The target is an MmcQ/YjbR family DNA-binding protein, or possibly one domain of it: MPLNSDDARRIALALPGAFEKLAWGLPTFRVEGGKVFASLDDSDTVLGVKCPQEDRAELIAAEPEKFFLREGHDDRYPWLRVRLGALDDEQELAAILADSWRQAAPKRLVAEHPETGSM

The starting binder is a nanobody: QVQLAESGGGLVQPGGSLRLSCSASGGESYFLLMGWYRQAPGKQRELVASITTTSSGRTNYADSVKGRFTISRDNVEKRVYLEMNNLKPEDTAVYYCNAKGLSASYWGQGTQVTVSS

Predicted complex (target, then binder):
Amino acid sequence: MPLNSDDARRIALALPGAFEKLAWGLPTFRVEGGKVFASLDDSDTVLGVKCPQEDRAELIAAEPEKFFLREGHDDRYPWLRVRLGALDDEQELAAILADSWRQAAPKRLVAEHPETGSM
Amino acid sequence: QVQLAESGGGLVQPGGSLRLSCSASGGESYFLLMGWYRQAPGKQRELVASITTTSSGRTNYADSVKGRFTISRDNVEKRVYLEMNNLKPEDTAVYYCNAKGLSASYWGQGTQVTVSS
């Protein structure tokens, strides 16, 4: 069964300190004391997450139906686009969101929740 | 800290076979992609084979190894394997296990594969 934006929102908001805030009219998911860790696009089918520029090319090459870069923005920033409908299961989505959250959250909050993204 | 340990390298004659194994330990990271890279002296490290960690298990191979090498996973033991058949002198290299999450990439220390008469 394909995953959707309701699944992404539910999983993102369950992460420690997470909250939703609109940016340019579109959902972003942020962590208190930290930064944006996820976003949904205007089609409500593409998730944006933090991903270091060094490693994302190999993920895209391995699964181009699932991962891609949006021209303009993603060339300059460590970000990756994920087609929600192409994810295999909820565990994969949860792992992606938790990893992005870990990149965005304050170090103290990450240390308080070492289990996040490993269950 | 995630640690990757390779085994199965060695010296083999042309036409021979080897099976490389890689195990992941010490971490709580979810890996999206696992694979094998190789680097011969004086050359750049190149992808040999990769496999996704989801149930679909999508594989990719370098053209130079297609039909001869097979990558596979054991989810229960958190291992990835590379079955190498019909080995050629050109396959001589250090083979590295790699595991990638969204934000981190981990490498093993490498295992030498030498194909020589």

The site is largely helical, with acidic target residues (Glu58, Glu63, Glu65, Asp88, Glu92, Asp99) alongside nonpolar ones (Val49, Cys51, Leu59, Phe67, Ile96). Numbering is sequential along each chain, with no antibody scheme. All structures and outcomes here are model predictions, untested by experiment. Each trial mutates the reference, meaning the best design so far, and is compared with it.

Problem: What happens with Leu33→Met, Thr52→Ile and Ser103→Tyr?

Solution: The variant ranks far lower and cannot be docked reliably. In the reference, these residues meet target Ala62, Glu63 and Asp99, respectively. CDR3's small Ser103 hydrogen-bonds to that aspartate, and tyrosine may not fit there.

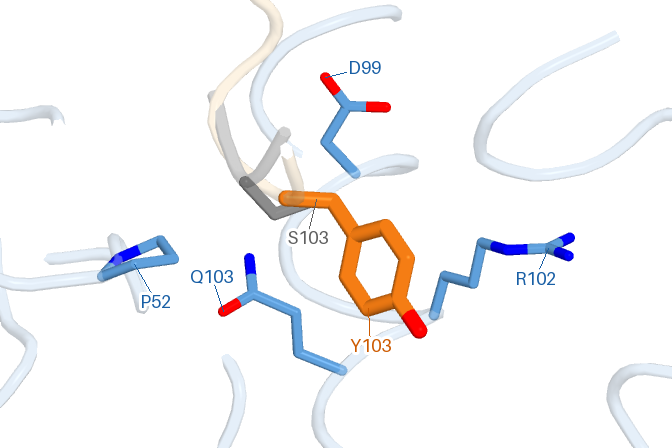
Ser103→Tyr near target Pro52, Asp99 and Gln103, with the old side chain gray, the new one orange and target residues blue. Only one of the repeated predictions is pictured each time, with dashes for its possible hydrogen bonds; the text counts only contacts that most of the models share.

Problem: How do Leu102→Ile, Ser103→Ala and Ser105→Phe fare in CDR3?

Solution: They give a poorer predicted binder. Leu102 nestles among target Val49, Cys51, Ile96, Asp99 and Ser100, whereas isoleucine, branching closer to the backbone, misses Val49 and Ser100. Ala103 loses the hydrogen bonds to Asp99, and Phe105's new contact with target Asp55 apparently does not compensate.

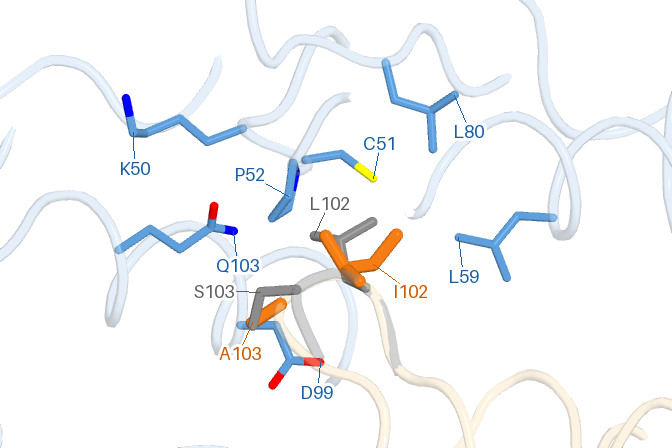
Leu102→Ile and Ser103→Ala near target Cys51, Pro52, Asp99 and Gln103.

Problem: What do Tyr30→Phe and Leu33→Val do in CDR1?

Solution: The pair is computed to be unfavorable. Phenylalanine keeps tyrosine's contacts with target Glu92 and Ala95, while the shorter valine only grazes target Ala62. Either reduced reach or the missing hydroxyl could matter.

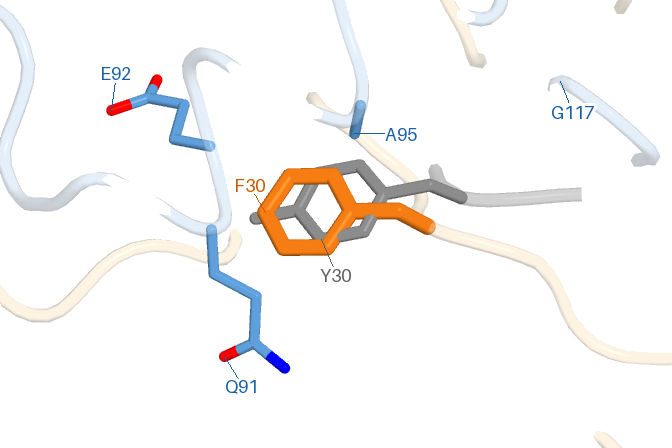
Tyr30→Phe beside target Gln91, Glu92 and Ala95.

Problem: What about Ser55→Trp with Leu102→Met?

Solution: This design ranks far lower, and its binding position is uncertain. Tryptophan adds bulk in CDR2, where serine just brushed target Asp88. Methionine is greasy like leucine, but its flexible, unbranched chain may fill the nonpolar pocket less well.

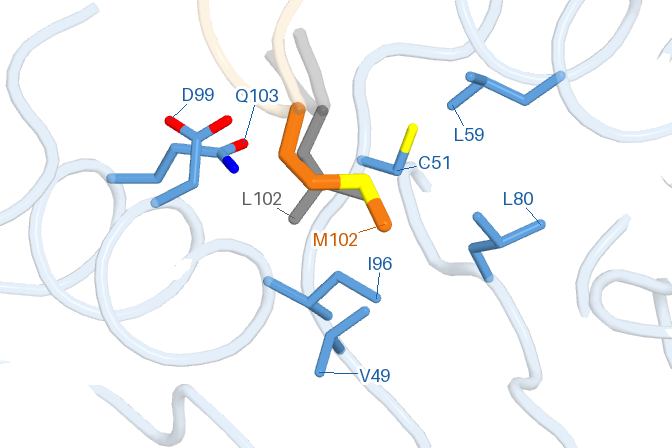
Leu102→Met among target Val49, Cys51, Ile96 and Asp99.

Problem: How does Leu33→Met work with Leu102→Phe?

Solution: The result is a much poorer predicted binder, with no dependable complex to inspect. A rigid ring may not suit the space between target Val49 and Ile96, although Met33, facing target Ala62, could also be responsible.

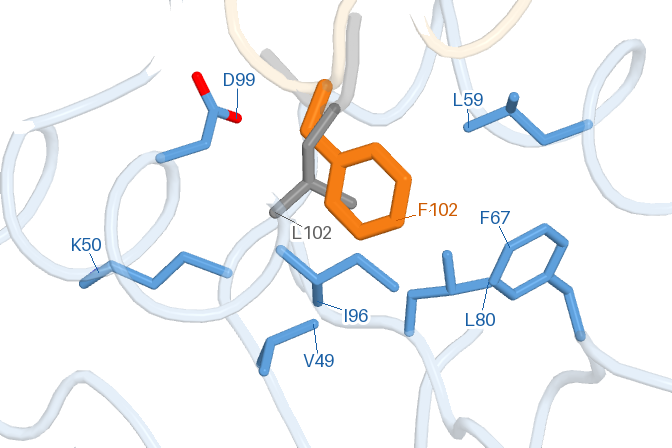
Leu102→Phe near target Val49, Leu59, Phe67 and Ile96.

Problem: What follows from Glu28→Asn and Leu102→Trp?

Solution: They are computed to be strongly unfavorable, and the model cannot settle on a placement. CDR1's Glu28 lay against target Ser118. Burying tryptophan in leucine's place seems the greater disruption, but this trial cannot separate the two.

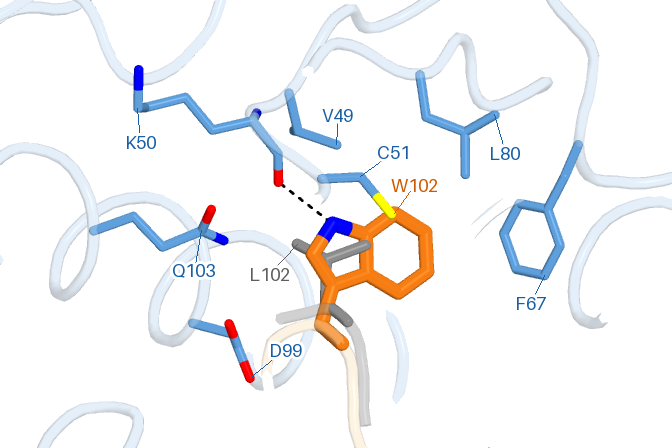
Leu102→Trp near target Val49, Cys51, Phe67 and Asp99.

Problem: Where do Tyr30→Phe and Ser103→Thr lead?

Solution: The variant ranks far lower. Phe30 keeps target Ala95 but loses Glu92. Threonine retains a hydroxyl, yet makes neither serine's hydrogen bonds to target Asp99 nor its contact with Pro52. The added methyl may nudge the loop, since binder Leu102 also leaves target Ser100.

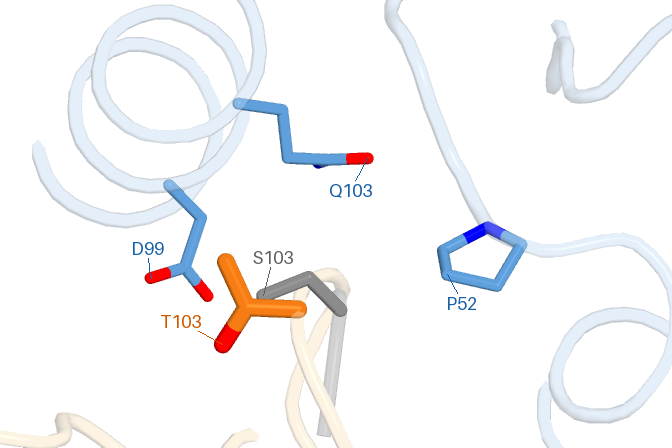
Ser103→Thr beside target Pro52, Asp99 and Gln103.

Problem: What is the effect of Leu32→Lys and Ala104→Gln?

Solution: This is a far poorer predicted binder. CDR1's Leu32 rested against target Leu59 and Ile96. Lysine gives up Ile96 and forms salt bridges with target Glu63 and Glu92, but approaches the like-charged Lys66. Gln104 reaches target Gly117 and Met119, while binder Thr54 and Ser56 lose their hydrogen bonds to Asp88. New salt bridges may not repay putting a charge in a greasy spot.

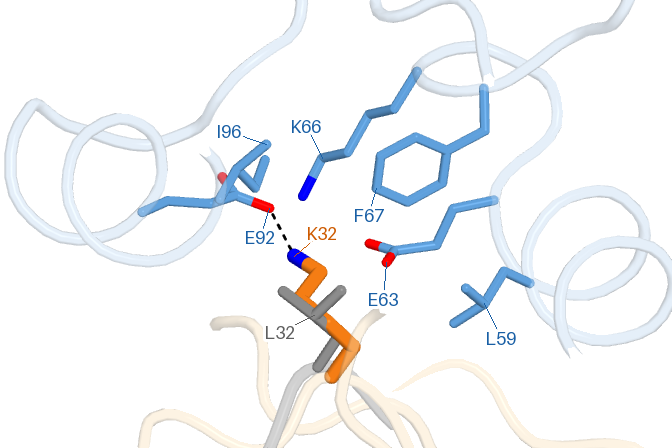
Leu32→Lys among target Leu59, Glu63, Lys66, Glu92 and Ile96.

Problem: How do Glu28→Thr, Thr52→Ile and Leu102→Trp combine?

Solution: They rank far lower and yield no trustworthy docking. Isoleucine removes a hydroxyl beside target Glu63, and tryptophan again enlarges a side chain already surrounded by target residues. Crowding is plausible but unproven.

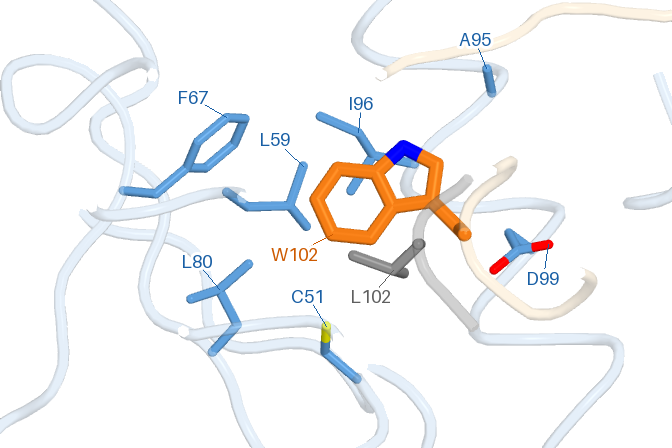
Leu102→Trp near target Cys51, Leu59, Ile96 and Asp99.

Problem: What comes of Glu28→Thr, Leu32→Pro and Ala104→Leu?

Solution: This is a better predicted binder and becomes the reference. Thr28 makes a backbone hydrogen bond with target Met119, and Pro32 trades target Ile96 for Phe67. Binder Tyr30 now touches both of those and hydrogen-bonds to Glu92. Leu104 finds no lasting partner, and hydrogen bonds from binder Tyr37 to target Glu58 and from Thr54 to Asp88 disappear. The gain may come from reseating CDR1, or from shedding a negative charge near an acidic surface.

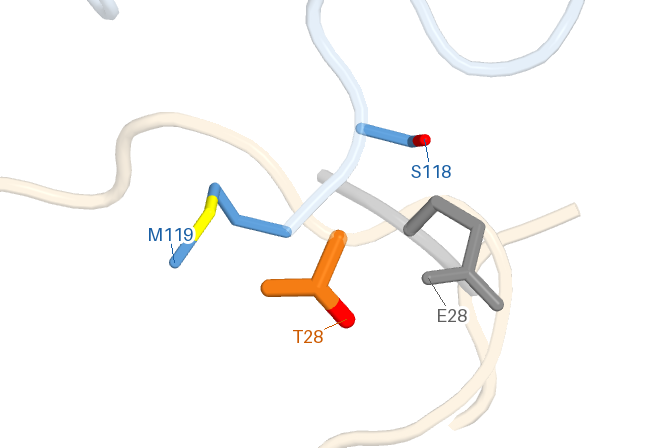
Glu28→Thr beside target Ser118 and Met119.

Problem: What happens with Leu33→Phe, Ser56→Asn and Arg58→Leu?

Solution: They are computed to be very unfavorable. The binder shifts, with Phe33 meeting target Glu58 and Leu59 instead of Ala62. Asn56 drops serine's hydrogen bond to target Glu63, and Leu58 cannot replace arginine's salt bridge to Glu65. CDR2 thus loses polar links well suited to this acidic loop.

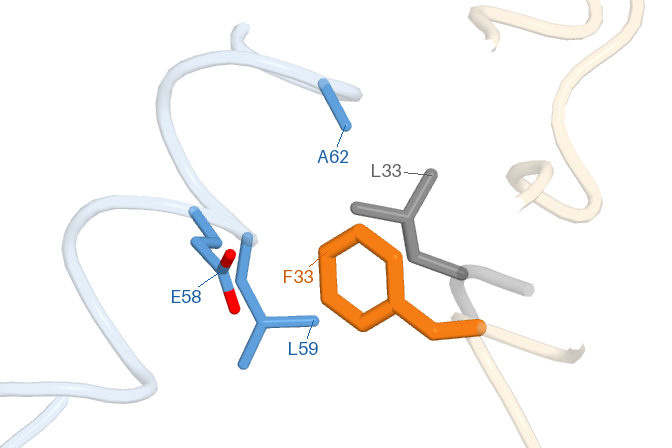
Leu33→Phe near target Glu58, Leu59 and Ala62.

Problem: How do Gly27→Arg and Leu33→Thr perform?

Solution: The design ranks far lower. Arginine extends to target Pro114 and Glu115, but the smaller, polar Thr33 loses Ala62, and binder Lys100's salt bridge to target Glu58 breaks. A peripheral contact probably cannot offset these more central losses.

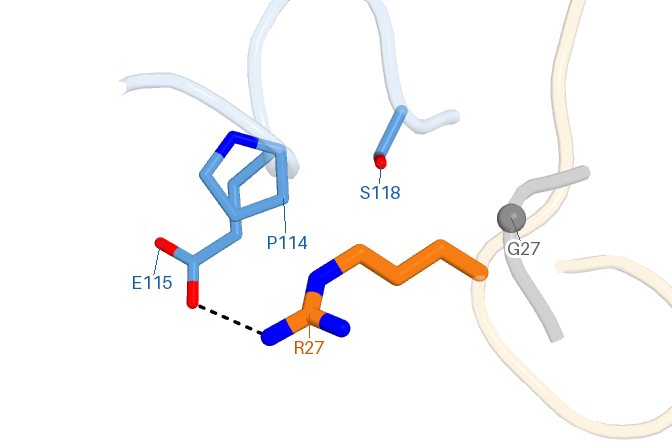
Gly27→Arg near target Pro114, Glu115 and Ser118.

Problem: What about Tyr30→Asn with Ser55→Leu?

Solution: They make a much poorer predicted binder whose placement is unresolved. In the reference, Tyr30 spans target Phe67, Glu92, Ala95 and Ile96, a surface asparagine is probably too small to cover. Leucine also lacks the hydroxyl with which Ser55 now hydrogen-bonds to target Asp88.

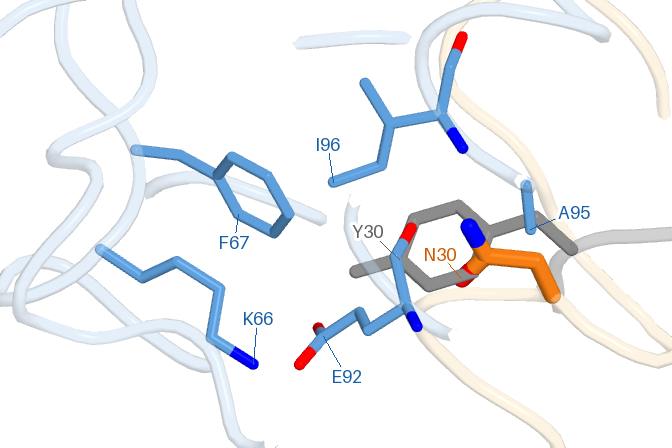
Tyr30→Asn laid onto the reference pose, near target Phe67, Glu92, Ala95 and Ile96.

Problem: What do Thr54→Tyr and Gly101→Ile change?

Solution: The pair ranks far lower. Thr54 had hydrogen-bonded to target Glu63 and Lys66, whereas tyrosine leans on Asp88. Ile101 reaches target Ala95 and Ile96, but the binder moves and Tyr30 loses both, along with Phe67. Either bulkier residue could drive the displacement.

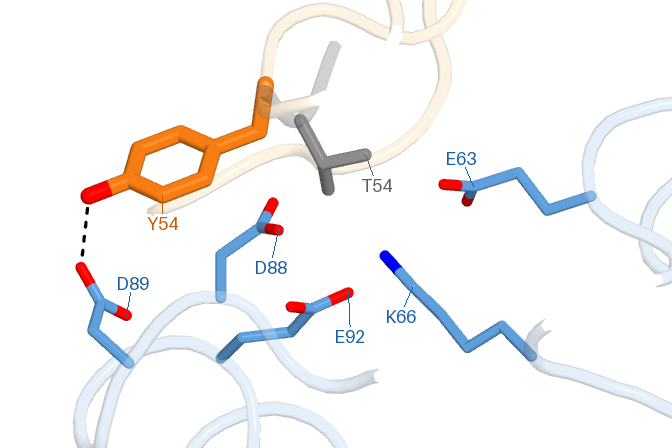
Thr54→Tyr near target Glu63, Lys66 and Asp88.

Problem: How do Ser103→Ala and Leu104→Ile fare?

Solution: They are computed to be favorable and are carried forward. Alanine stays against target Gln103 but gives up serine's hydrogen bond to Asp99, and Ile104 only skims Asp55. Nearby, binder Leu102 gains target Cys51 and Ser105 hydrogen-bonds to Asp55, suggesting that CDR3 settles better. Ala103 also appeared in the second trial, so that decline may reflect its companions or the different background.

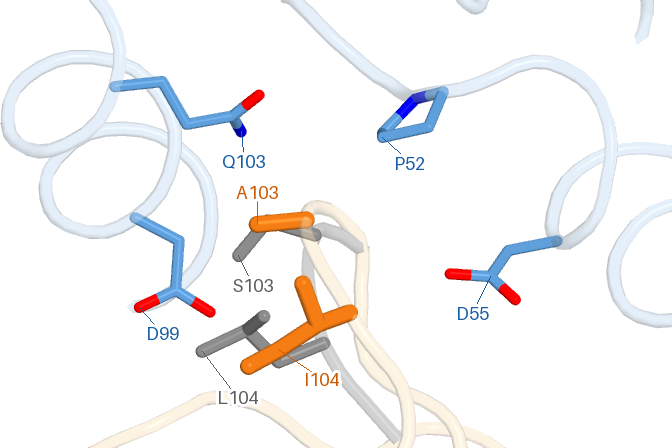
Ser103→Ala and Leu104→Ile near target Pro52, Asp55, Asp99 and Gln103.

Problem: What is the effect of Pro32→Leu and Gly101→Leu?

Solution: The variant ranks higher and becomes the reference. The restored Leu32 keeps target Leu59 and Phe67 and adds Glu92 and Ile96. Leu101 lies against target Ala95 and Asp99, where glycine offered no side chain, and binder Leu102 picks up Val49. Tyr30 cedes Phe67, Ile96 and its hydrogen bond to Glu92, but fuller nonpolar packing seems to outweigh that.

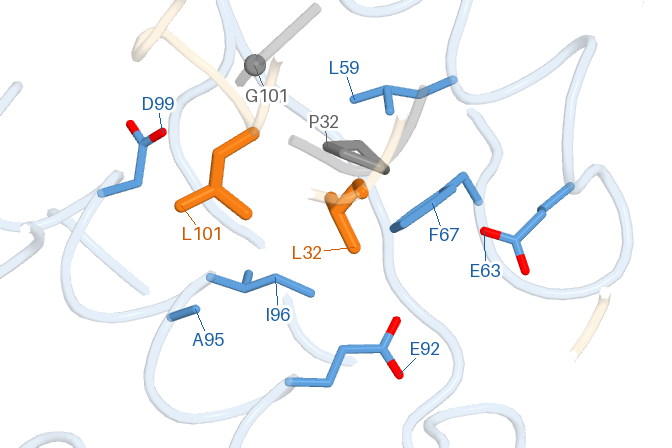
Pro32→Leu and Gly101→Leu among target Leu59, Phe67, Ala95, Ile96 and Asp99.

Problem: Where do Ser55→Ala, Ser56→Thr and Leu101→Gly lead?

Solution: They give a far poorer predicted binder, so the reference stands. Ala55 keeps only its backbone hydrogen bond to target Asp88, Thr56 loses Glu63, and Gly101 vacates Ala95. Binder Leu32 also slips off target Phe67 and Glu92. This fits a useful role for Leu101, though the CDR2 mutations may share the cost.

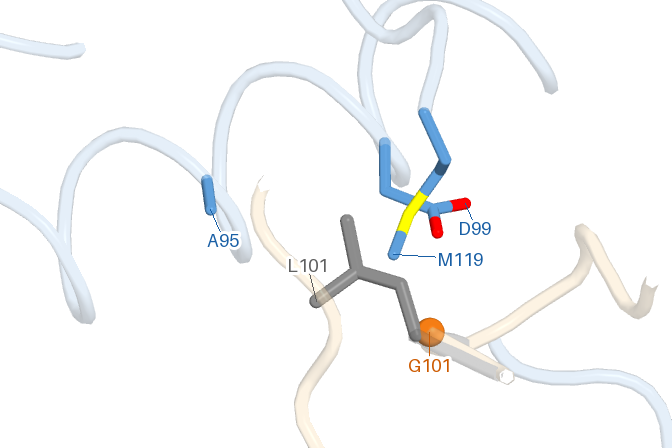
Leu101→Gly near target Ala95, Asp99 and Met119.

The best design comes from the sixteenth trial. It differs from the start by Glu28→Thr, Gly101→Leu, Ser103→Ala and Ala104→Ile, and is a far better predicted binder with a confidently modelled interface: QVQLAESGGGLVQPGGSLRLSCSASGGTSYFLLMGWYRQAPGKQRELVASITTTSSGRTNYADSVKGRFTISRDNVEKRVYLEMNNLKPEDTAVYYCNAKLLAISYWGQGTQVTVSS

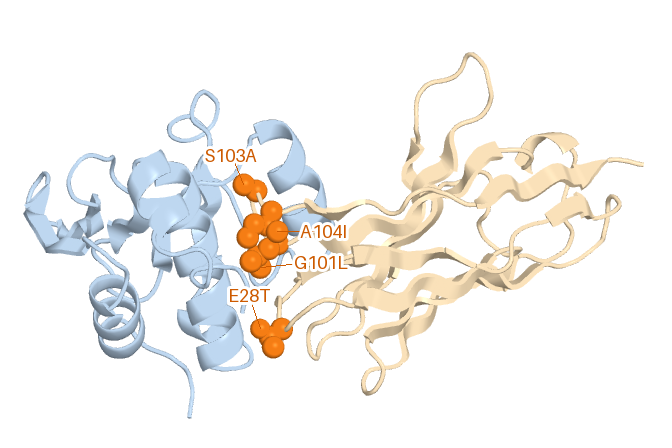
The final complex, with the target pale blue, the binder pale orange and side chains that differ from the start as orange spheres.

Although no mutation was tested alone, the predictions favor a leucine-rich center. Binder Leu102 sits among target Val49, Cys51 and Ile96, Leu32 covers Leu59 and Phe67, and Leu101 and Tyr30 flank Ala95. A small residue at binder position 103 suits the space by target Pro52 and Gln103, where the backbone of residues 102 to 104 hydrogen-bonds to Asp99.

Around that center, they favor polar partners for the target's acids: Thr54 and Ser56 for Glu63, Ser55 for Asp88, Arg58 for Glu65, and Tyr37 and Lys100 for Glu58. They argue against replacing binder Leu102, Leu33 or Tyr30, putting lysine at 32, enlarging 103 beyond serine, or trading CDR2's small hydroxyl side chains for bulky ones.